Biochemist: What are the two sequences?

Structural biologist: The target is a DUF4911 domain-containing protein from Thermodesulfobacterium: MRSGYFLVKVNPSQIAFFKFILEGYDHLSSLTILDPKSGLTKIYFYPKNLIFVNDLLEYLKEKLEIEILETSVSFN

The starting binder is a nanobody: QVQLQESGGGLVQPGGSLRLSCAASGSILDIFPMGWYRQPPGKQREWVATIFLGGRTYYADSVKGRFAISRDNAKNTVYLQMNDLKPEDTAVYYCNALDEDGISWGQGTQVTVSS

Biochemist: Where is the site?

Structural biologist: It is mostly helical, comprising target residues F17, F20, I21, G24, I51, F52, D55, L56, Y59 and K63, with Y25, D26, L28 and K48 in loops. Numbering runs sequentially along each chain, not by an antibody scheme. All structures and binding effects here are computed, not measured.

Biochemist: Each step is compared with the parent sequence, the best design so far. What happens with D30Q and F32Y in CDR1, plus L53I and G54N in CDR2?

Structural biologist: Predicted affinity rises, and all four substitutions enter the parent sequence. The contacts explain little. Binder positions 30 and 53 have no lasting contact before or after, and Y32 only grazes target Y59, as F32 does. N54 adds a light touch on target D55, but no substitution can be credited individually.

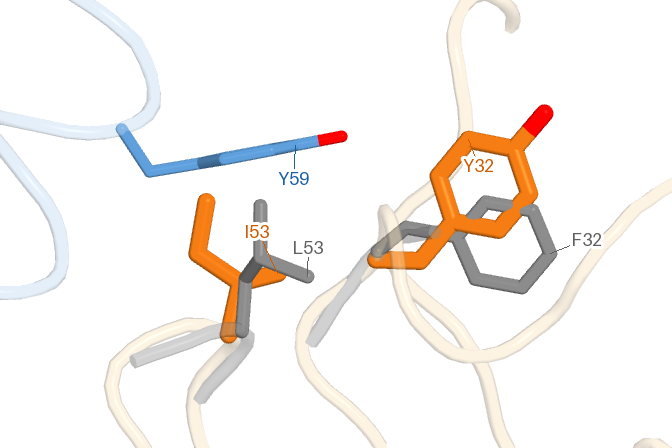
F32Y and L53I near target Y59, with old side chains gray, new ones orange and target residues blue. Here and below, any dashes link polar atoms that lie close in one sampled model; the description keeps to bonds found in a majority of the models.

Biochemist: What about L98V in CDR3?

Structural biologist: That is a large predicted loss. Binder L98 nestles against target I21, Y25 and Y59, and its backbone hydrogen-bonds to Y59. With valine, the complex cannot be modelled reliably. Valine is shorter and branches nearer the backbone, so it probably fits that hydrophobic patch less well. Leucine stays.

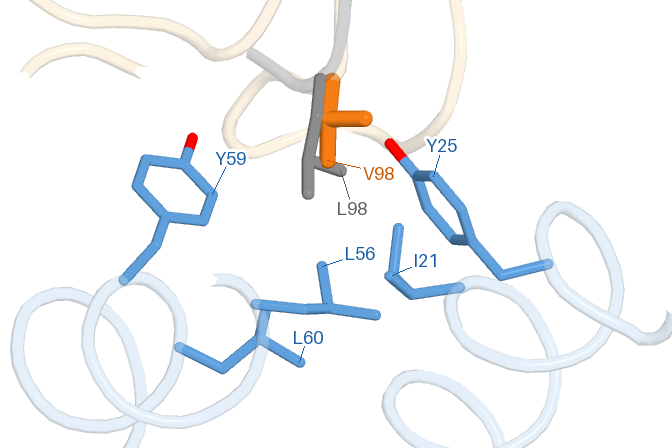
L98V with target I21, Y25, L56, Y59 and L60.

Biochemist: And F52Y in CDR2?

Structural biologist: It is predicted to impair binding severely. The binder's F52 lies against the target's own F52, along with D55 and L56, while the tyrosine variant has no dependable placement. The only addition is a hydroxyl, which may lack room or a hydrogen-bond partner on this largely nonpolar surface.

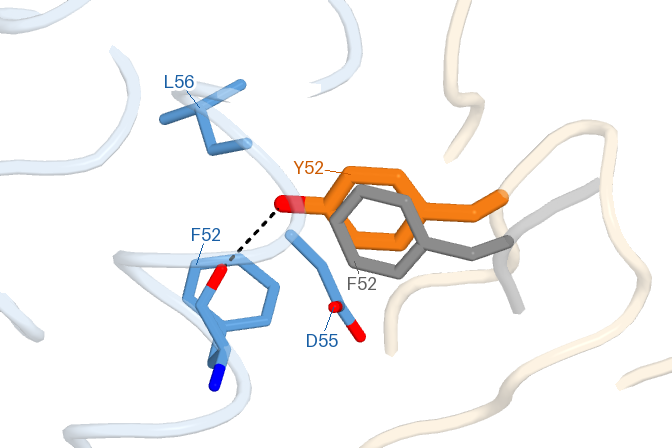
F52Y with target F52, D55 and L56.

Biochemist: How does Y58I in CDR2 fare alongside D99E in CDR3?

Structural biologist: Predicted affinity falls sharply, and the binding geometry becomes uncertain. In the parent sequence, Y58 covers target I51 and F52 and hydrogen-bonds to D55, whereas D99 just brushes target Y59. Isoleucine offers neither a ring nor a polar group, making Y58I the likelier cause, though the pair is not separated.

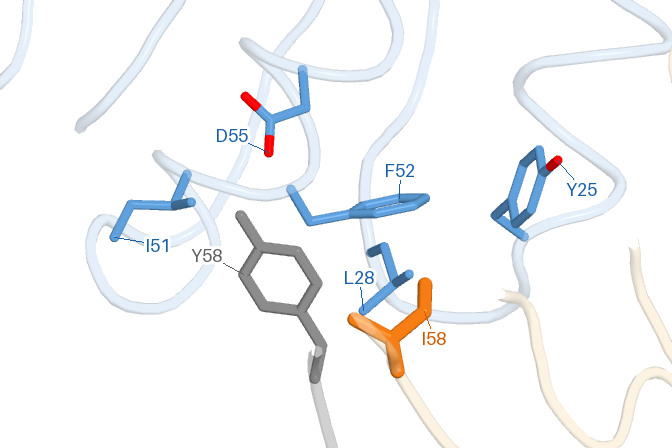
Y58I with target Y25, L28, I51, F52 and D55.

Biochemist: What comes of Y32F, F52R, Y58R and I103Y, spread over all three CDRs?

Structural biologist: A large predicted loss, with no trustworthy arrangement of the chains. Binder Y32 has only slight contact with target Y59, as I103 does with I21, G24 and Y25. The bigger change is probably swapping both CDR2 rings for arginines. Target D55 could attract them, but the neighboring I51, F52 and L56 offer a charge little compensation for losing water.

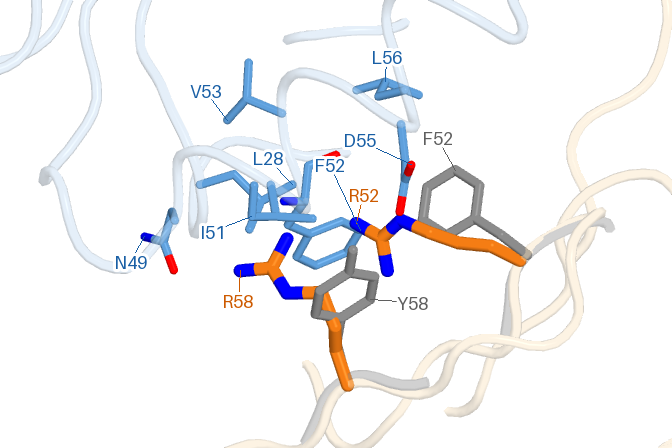
F52R and Y58R, overlaid on the parent's pose, with target I51, F52, D55 and L56.

Biochemist: Suppose the substitutions are P33E, F52K, Y58V and I103W?

Structural biologist: Together they are predicted to impair binding greatly. Binder P33, in CDR1, normally rests on target Y59. This variant puts charges at nonpolar contacts 33 and 52 and removes Y58's ability to hydrogen-bond to target D55. With so much altered and no reliable model of the complex, tryptophan at 103 cannot be judged.

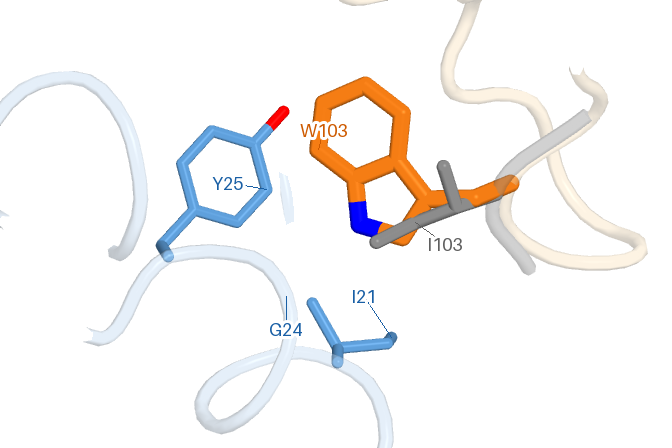
I103W, overlaid on the parent's pose, with target I21, G24 and Y25.

Biochemist: What about P33Q with L98E, D101S and I103E in CDR3?

Structural biologist: Predicted affinity drops steeply, and the binder's position is unresolved. Glutamates replace the hydrophobic side chains facing target I21 and Y25, where burying charge is likely to be costly. Binder P33's contact with target Y59 may suffer too, while D101 has only a glancing contact with target F17 to lose.

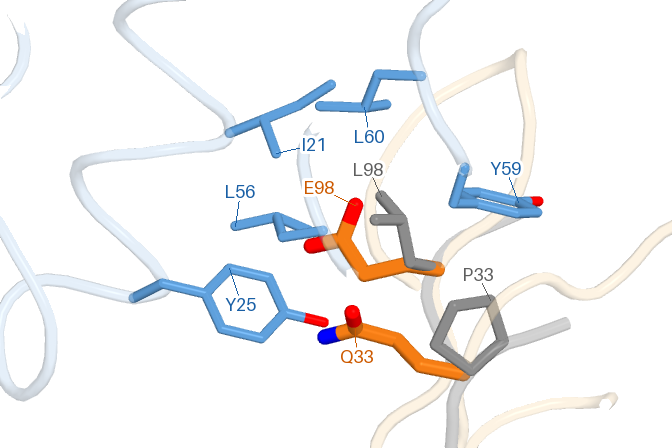
L98E and P33Q, overlaid on the parent's pose, with target I21, Y25, L56, Y59 and L60.

Biochemist: And I31V in CDR1, T50F and Y58V in CDR2, and G102H in CDR3?

Structural biologist: The predicted loss is large, again without a credible docking arrangement. Binder I31 and G102 are peripheral, skimming target Y59 and F17 respectively. T50 and Y58 both meet target F52, so a bulky ring at 50 may crowd the spot while valine at 58 leaves it less covered. The individual effects remain unknown.

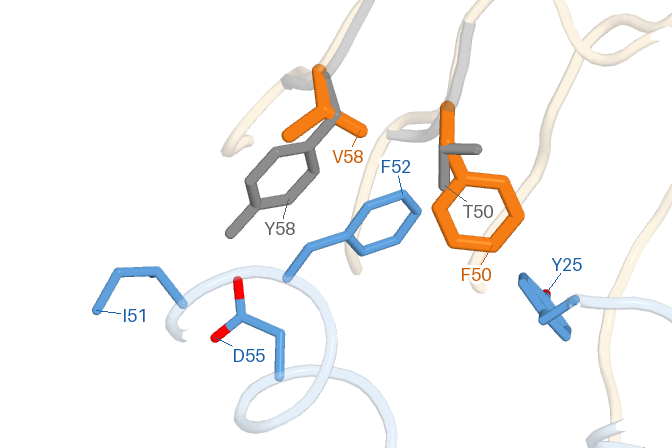
Y58V and T50F, overlaid on the parent's pose, with target Y25, I51, F52 and D55.

Biochemist: What does I103M do alone?

Structural biologist: It is predicted to improve binding, and it joins the parent sequence. Isoleucine only grazes target I21, G24 and Y25, whereas methionine settles against G24 and Y25. Glycine has no side chain, so it leaves an open patch on the helix that the longer, flexible methionine can plausibly reach.

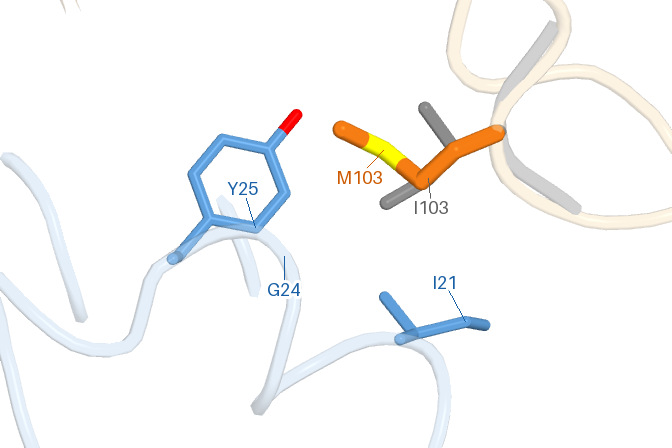
I103M with target I21, G24 and Y25.

Biochemist: How about Y32R and P33Y in CDR1, with F52I and R56A in CDR2?

Structural biologist: Predicted affinity falls a long way, and the model cannot place the binder with confidence. In the parent sequence, R56 leans on target I51 and forms a salt bridge with D55, neither of which alanine is suited to do. The ring at binder position 52 also disappears, and both CDR1 substitutions alter residues facing target Y59. Any of these could contribute.

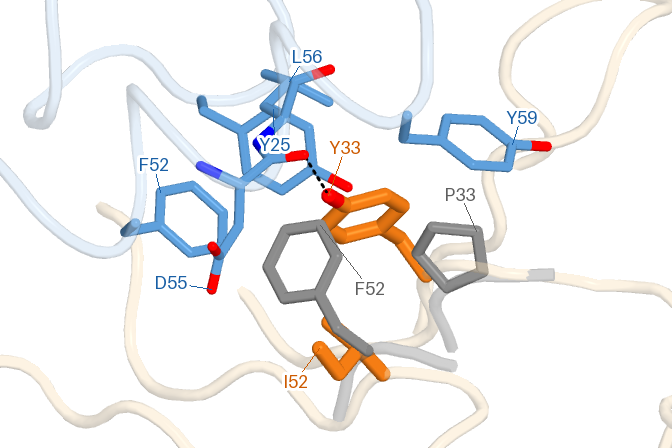
P33Y and F52I with target Y25, F52, D55, L56 and Y59.

Biochemist: And F52N paired with R56K?

Structural biologist: That pair brings a large predicted loss and no well-defined complex. Lysine keeps the positive charge and might still pair with target D55. Asparagine is a small, polar replacement for a ring lying against target F52 and L56, so F52N is the stronger suspect, although R56K is not cleared.

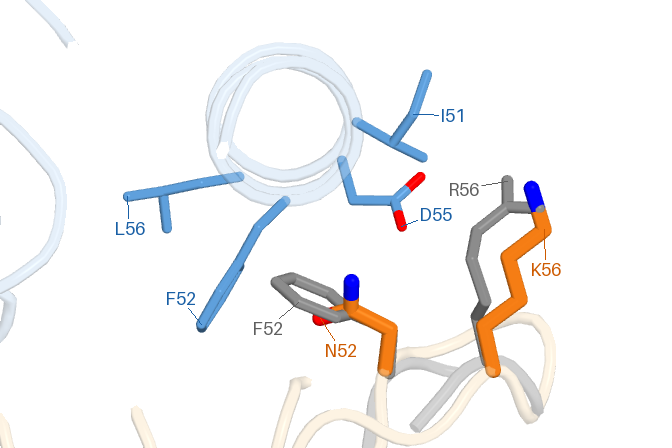
F52N and R56K, overlaid on the parent's pose, with target I51, F52, D55 and L56.

Biochemist: What happens with T50V and M103F?

Structural biologist: They give a predicted gain, and both are carried forward. Binder F103 keeps methionine's contacts with target G24 and Y25 and extends to F20 and I21, as a flat ring lying over a glycine might. Position 50 trades a hydroxyl for a methyl and switches from target F52 to Y25. The binder's framework W47 also leaves target F52, taking up Y25 and L28. Better hydrophobic coverage probably explains the gain, but the credit cannot be divided.

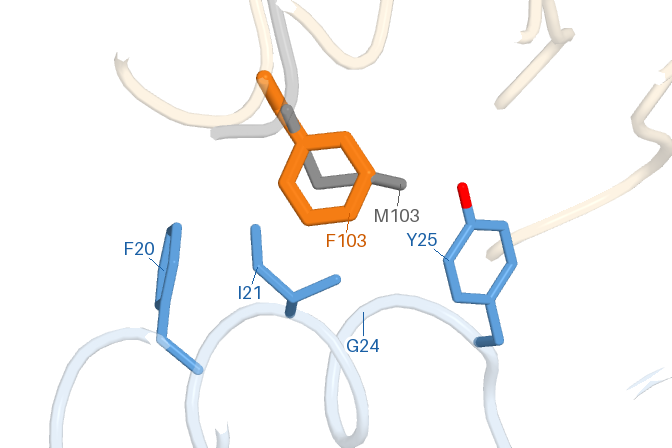
M103F with target F20, I21, G24 and Y25.

Biochemist: What about two tryptophans, Y58W and D99W?

Structural biologist: They are predicted to impair binding heavily. Binder W58 retains contact with target I51 and F52 and a hydrogen bond to D55, though it no longer presses against D55. W99 loses aspartate's faint contact with target Y59. Two interactions present in this parent sequence also vanish: binder N54's hydrogen bond to target D55 and binder E100's salt bridge with target K63. The larger rings may be displacing their neighbors.

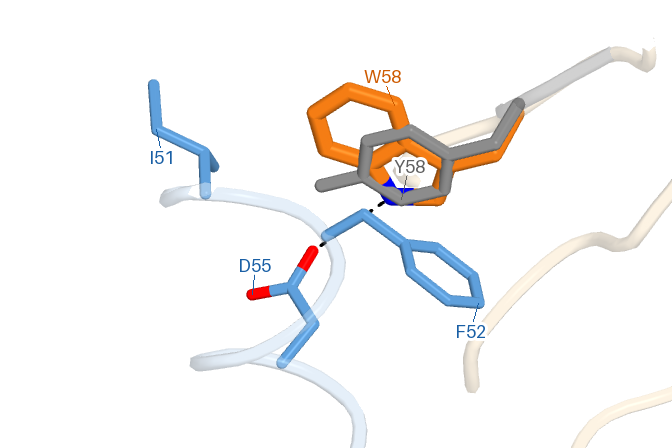
Y58W with target I51, F52 and D55.

Biochemist: And I53F with F103S?

Structural biologist: Predicted affinity falls substantially. Serine gives up all of binder F103's packing against target F20, I21, G24 and Y25. Binder I53, which by now rests against target Y59, also loses its contact on becoming phenylalanine. Binder Y32 engages Y59 more closely, but that apparently cannot offset the hydrophobic contact lost at both positions.

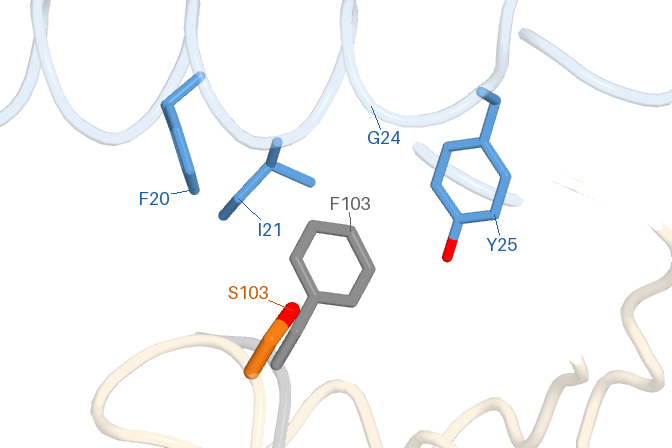
F103S with target F20, I21, G24 and Y25.

Biochemist: How do I31Q, Y58F, L98Y and D99I fare?

Structural biologist: The result is a large predicted loss, with the binding mode left uncertain. Phenylalanine at binder position 58 lacks the hydroxyl for bonding to target D55, and tyrosine at 98 may be too bulky for leucine's place against target I21 and Y59. Binder I31 and D99 only skim Y59, so they seem less likely causes.

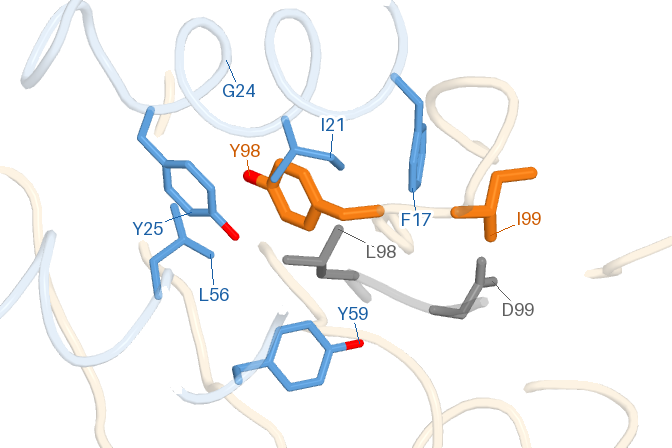
L98Y and D99I with target F17, I21, G24, Y25, L56 and Y59.

Biochemist: What about F52R with R56I?

Structural biologist: Predicted affinity falls far below that of the parent sequence, and no reliable geometry emerges. This moves the arginine within CDR2, removing both the ring against target F52 and L56 and the original salt bridge to D55. The ring and the charge probably each need their own position.

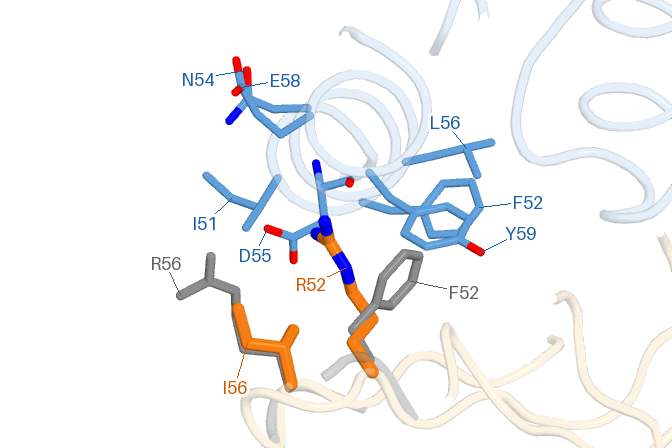
F52R and R56I, overlaid on the parent's pose, with target I51, F52, D55 and L56.

Biochemist: And L98F alone?

Structural biologist: It is predicted to impair binding severely. Binder F98 keeps leucine's contacts with target I21 and Y59, including the backbone hydrogen bond, and even adds L56 and L60. Meanwhile, binder F103 loses target F20. The ring may force CDR3 to shift, though the contacts do not fully explain so large a loss. Touching more residues need not mean fitting better.

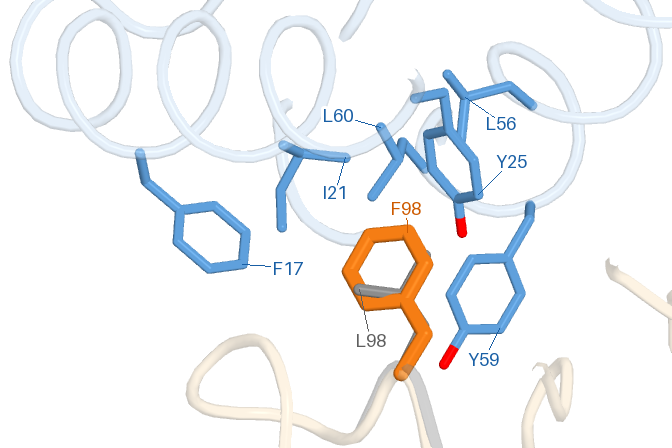
L98F with target F17, I21, Y25, L56, Y59 and L60.

Biochemist: Which design is best overall?

Structural biologist: The one carrying D30Q, F32Y, T50V, L53I, G54N and I103F, the last reached through methionine. It shows a large predicted gain over the start, and its interface is modelled with confidence.

Its sequence is: QVQLQESGGGLVQPGGSLRLSCAASGSILQIYPMGWYRQPPGKQREWVAVIFINGRTYYADSVKGRFAISRDNAKNTVYLQMNDLKPEDTAVYYCNALDEDGFSWGQGTQVTVSS

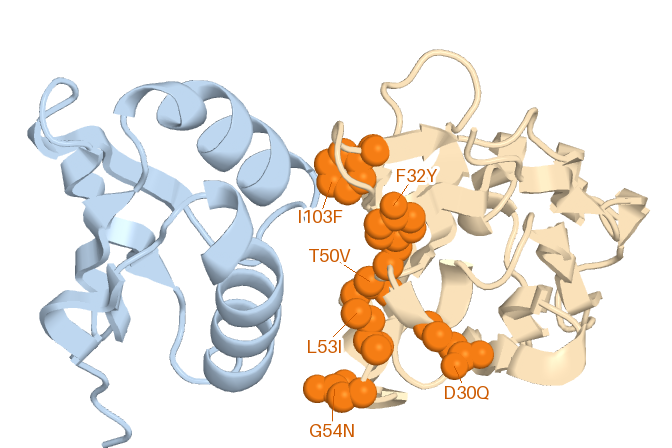
The whole final complex, with the target pale blue, the binder pale orange and side chains that differ from the start as orange spheres.

Biochemist: So what does this target want from a binder?

Structural biologist: The predictions favor a closely fitted hydrophobic core. That means phenylalanine at binder position 52 against target F52 and L56, leucine at 98 against I21 and Y59, and a sizeable nonpolar side chain at 103, phenylalanine in the best design, over F20, I21, G24 and Y25. Around these, binder P33 and I53 meet target Y59, W47 and V50 meet Y25, and Y37 hydrogen-bonds to the backbone of G24.

They also favor polar partners at the rim. Binder N54, R56 and Y58 all engage target D55, with the latter two also covering I51, while binder D61 and E100 pair with target K48 and K63.

They argue against charged or small polar residues in the core, and against replacing Y58 or R56, although that evidence comes from combined substitutions. The clearest warnings are at 52 and 98, where even an added hydroxyl on the phenylalanine, or a smaller or larger hydrophobic residue in place of the leucine, brings a large predicted loss.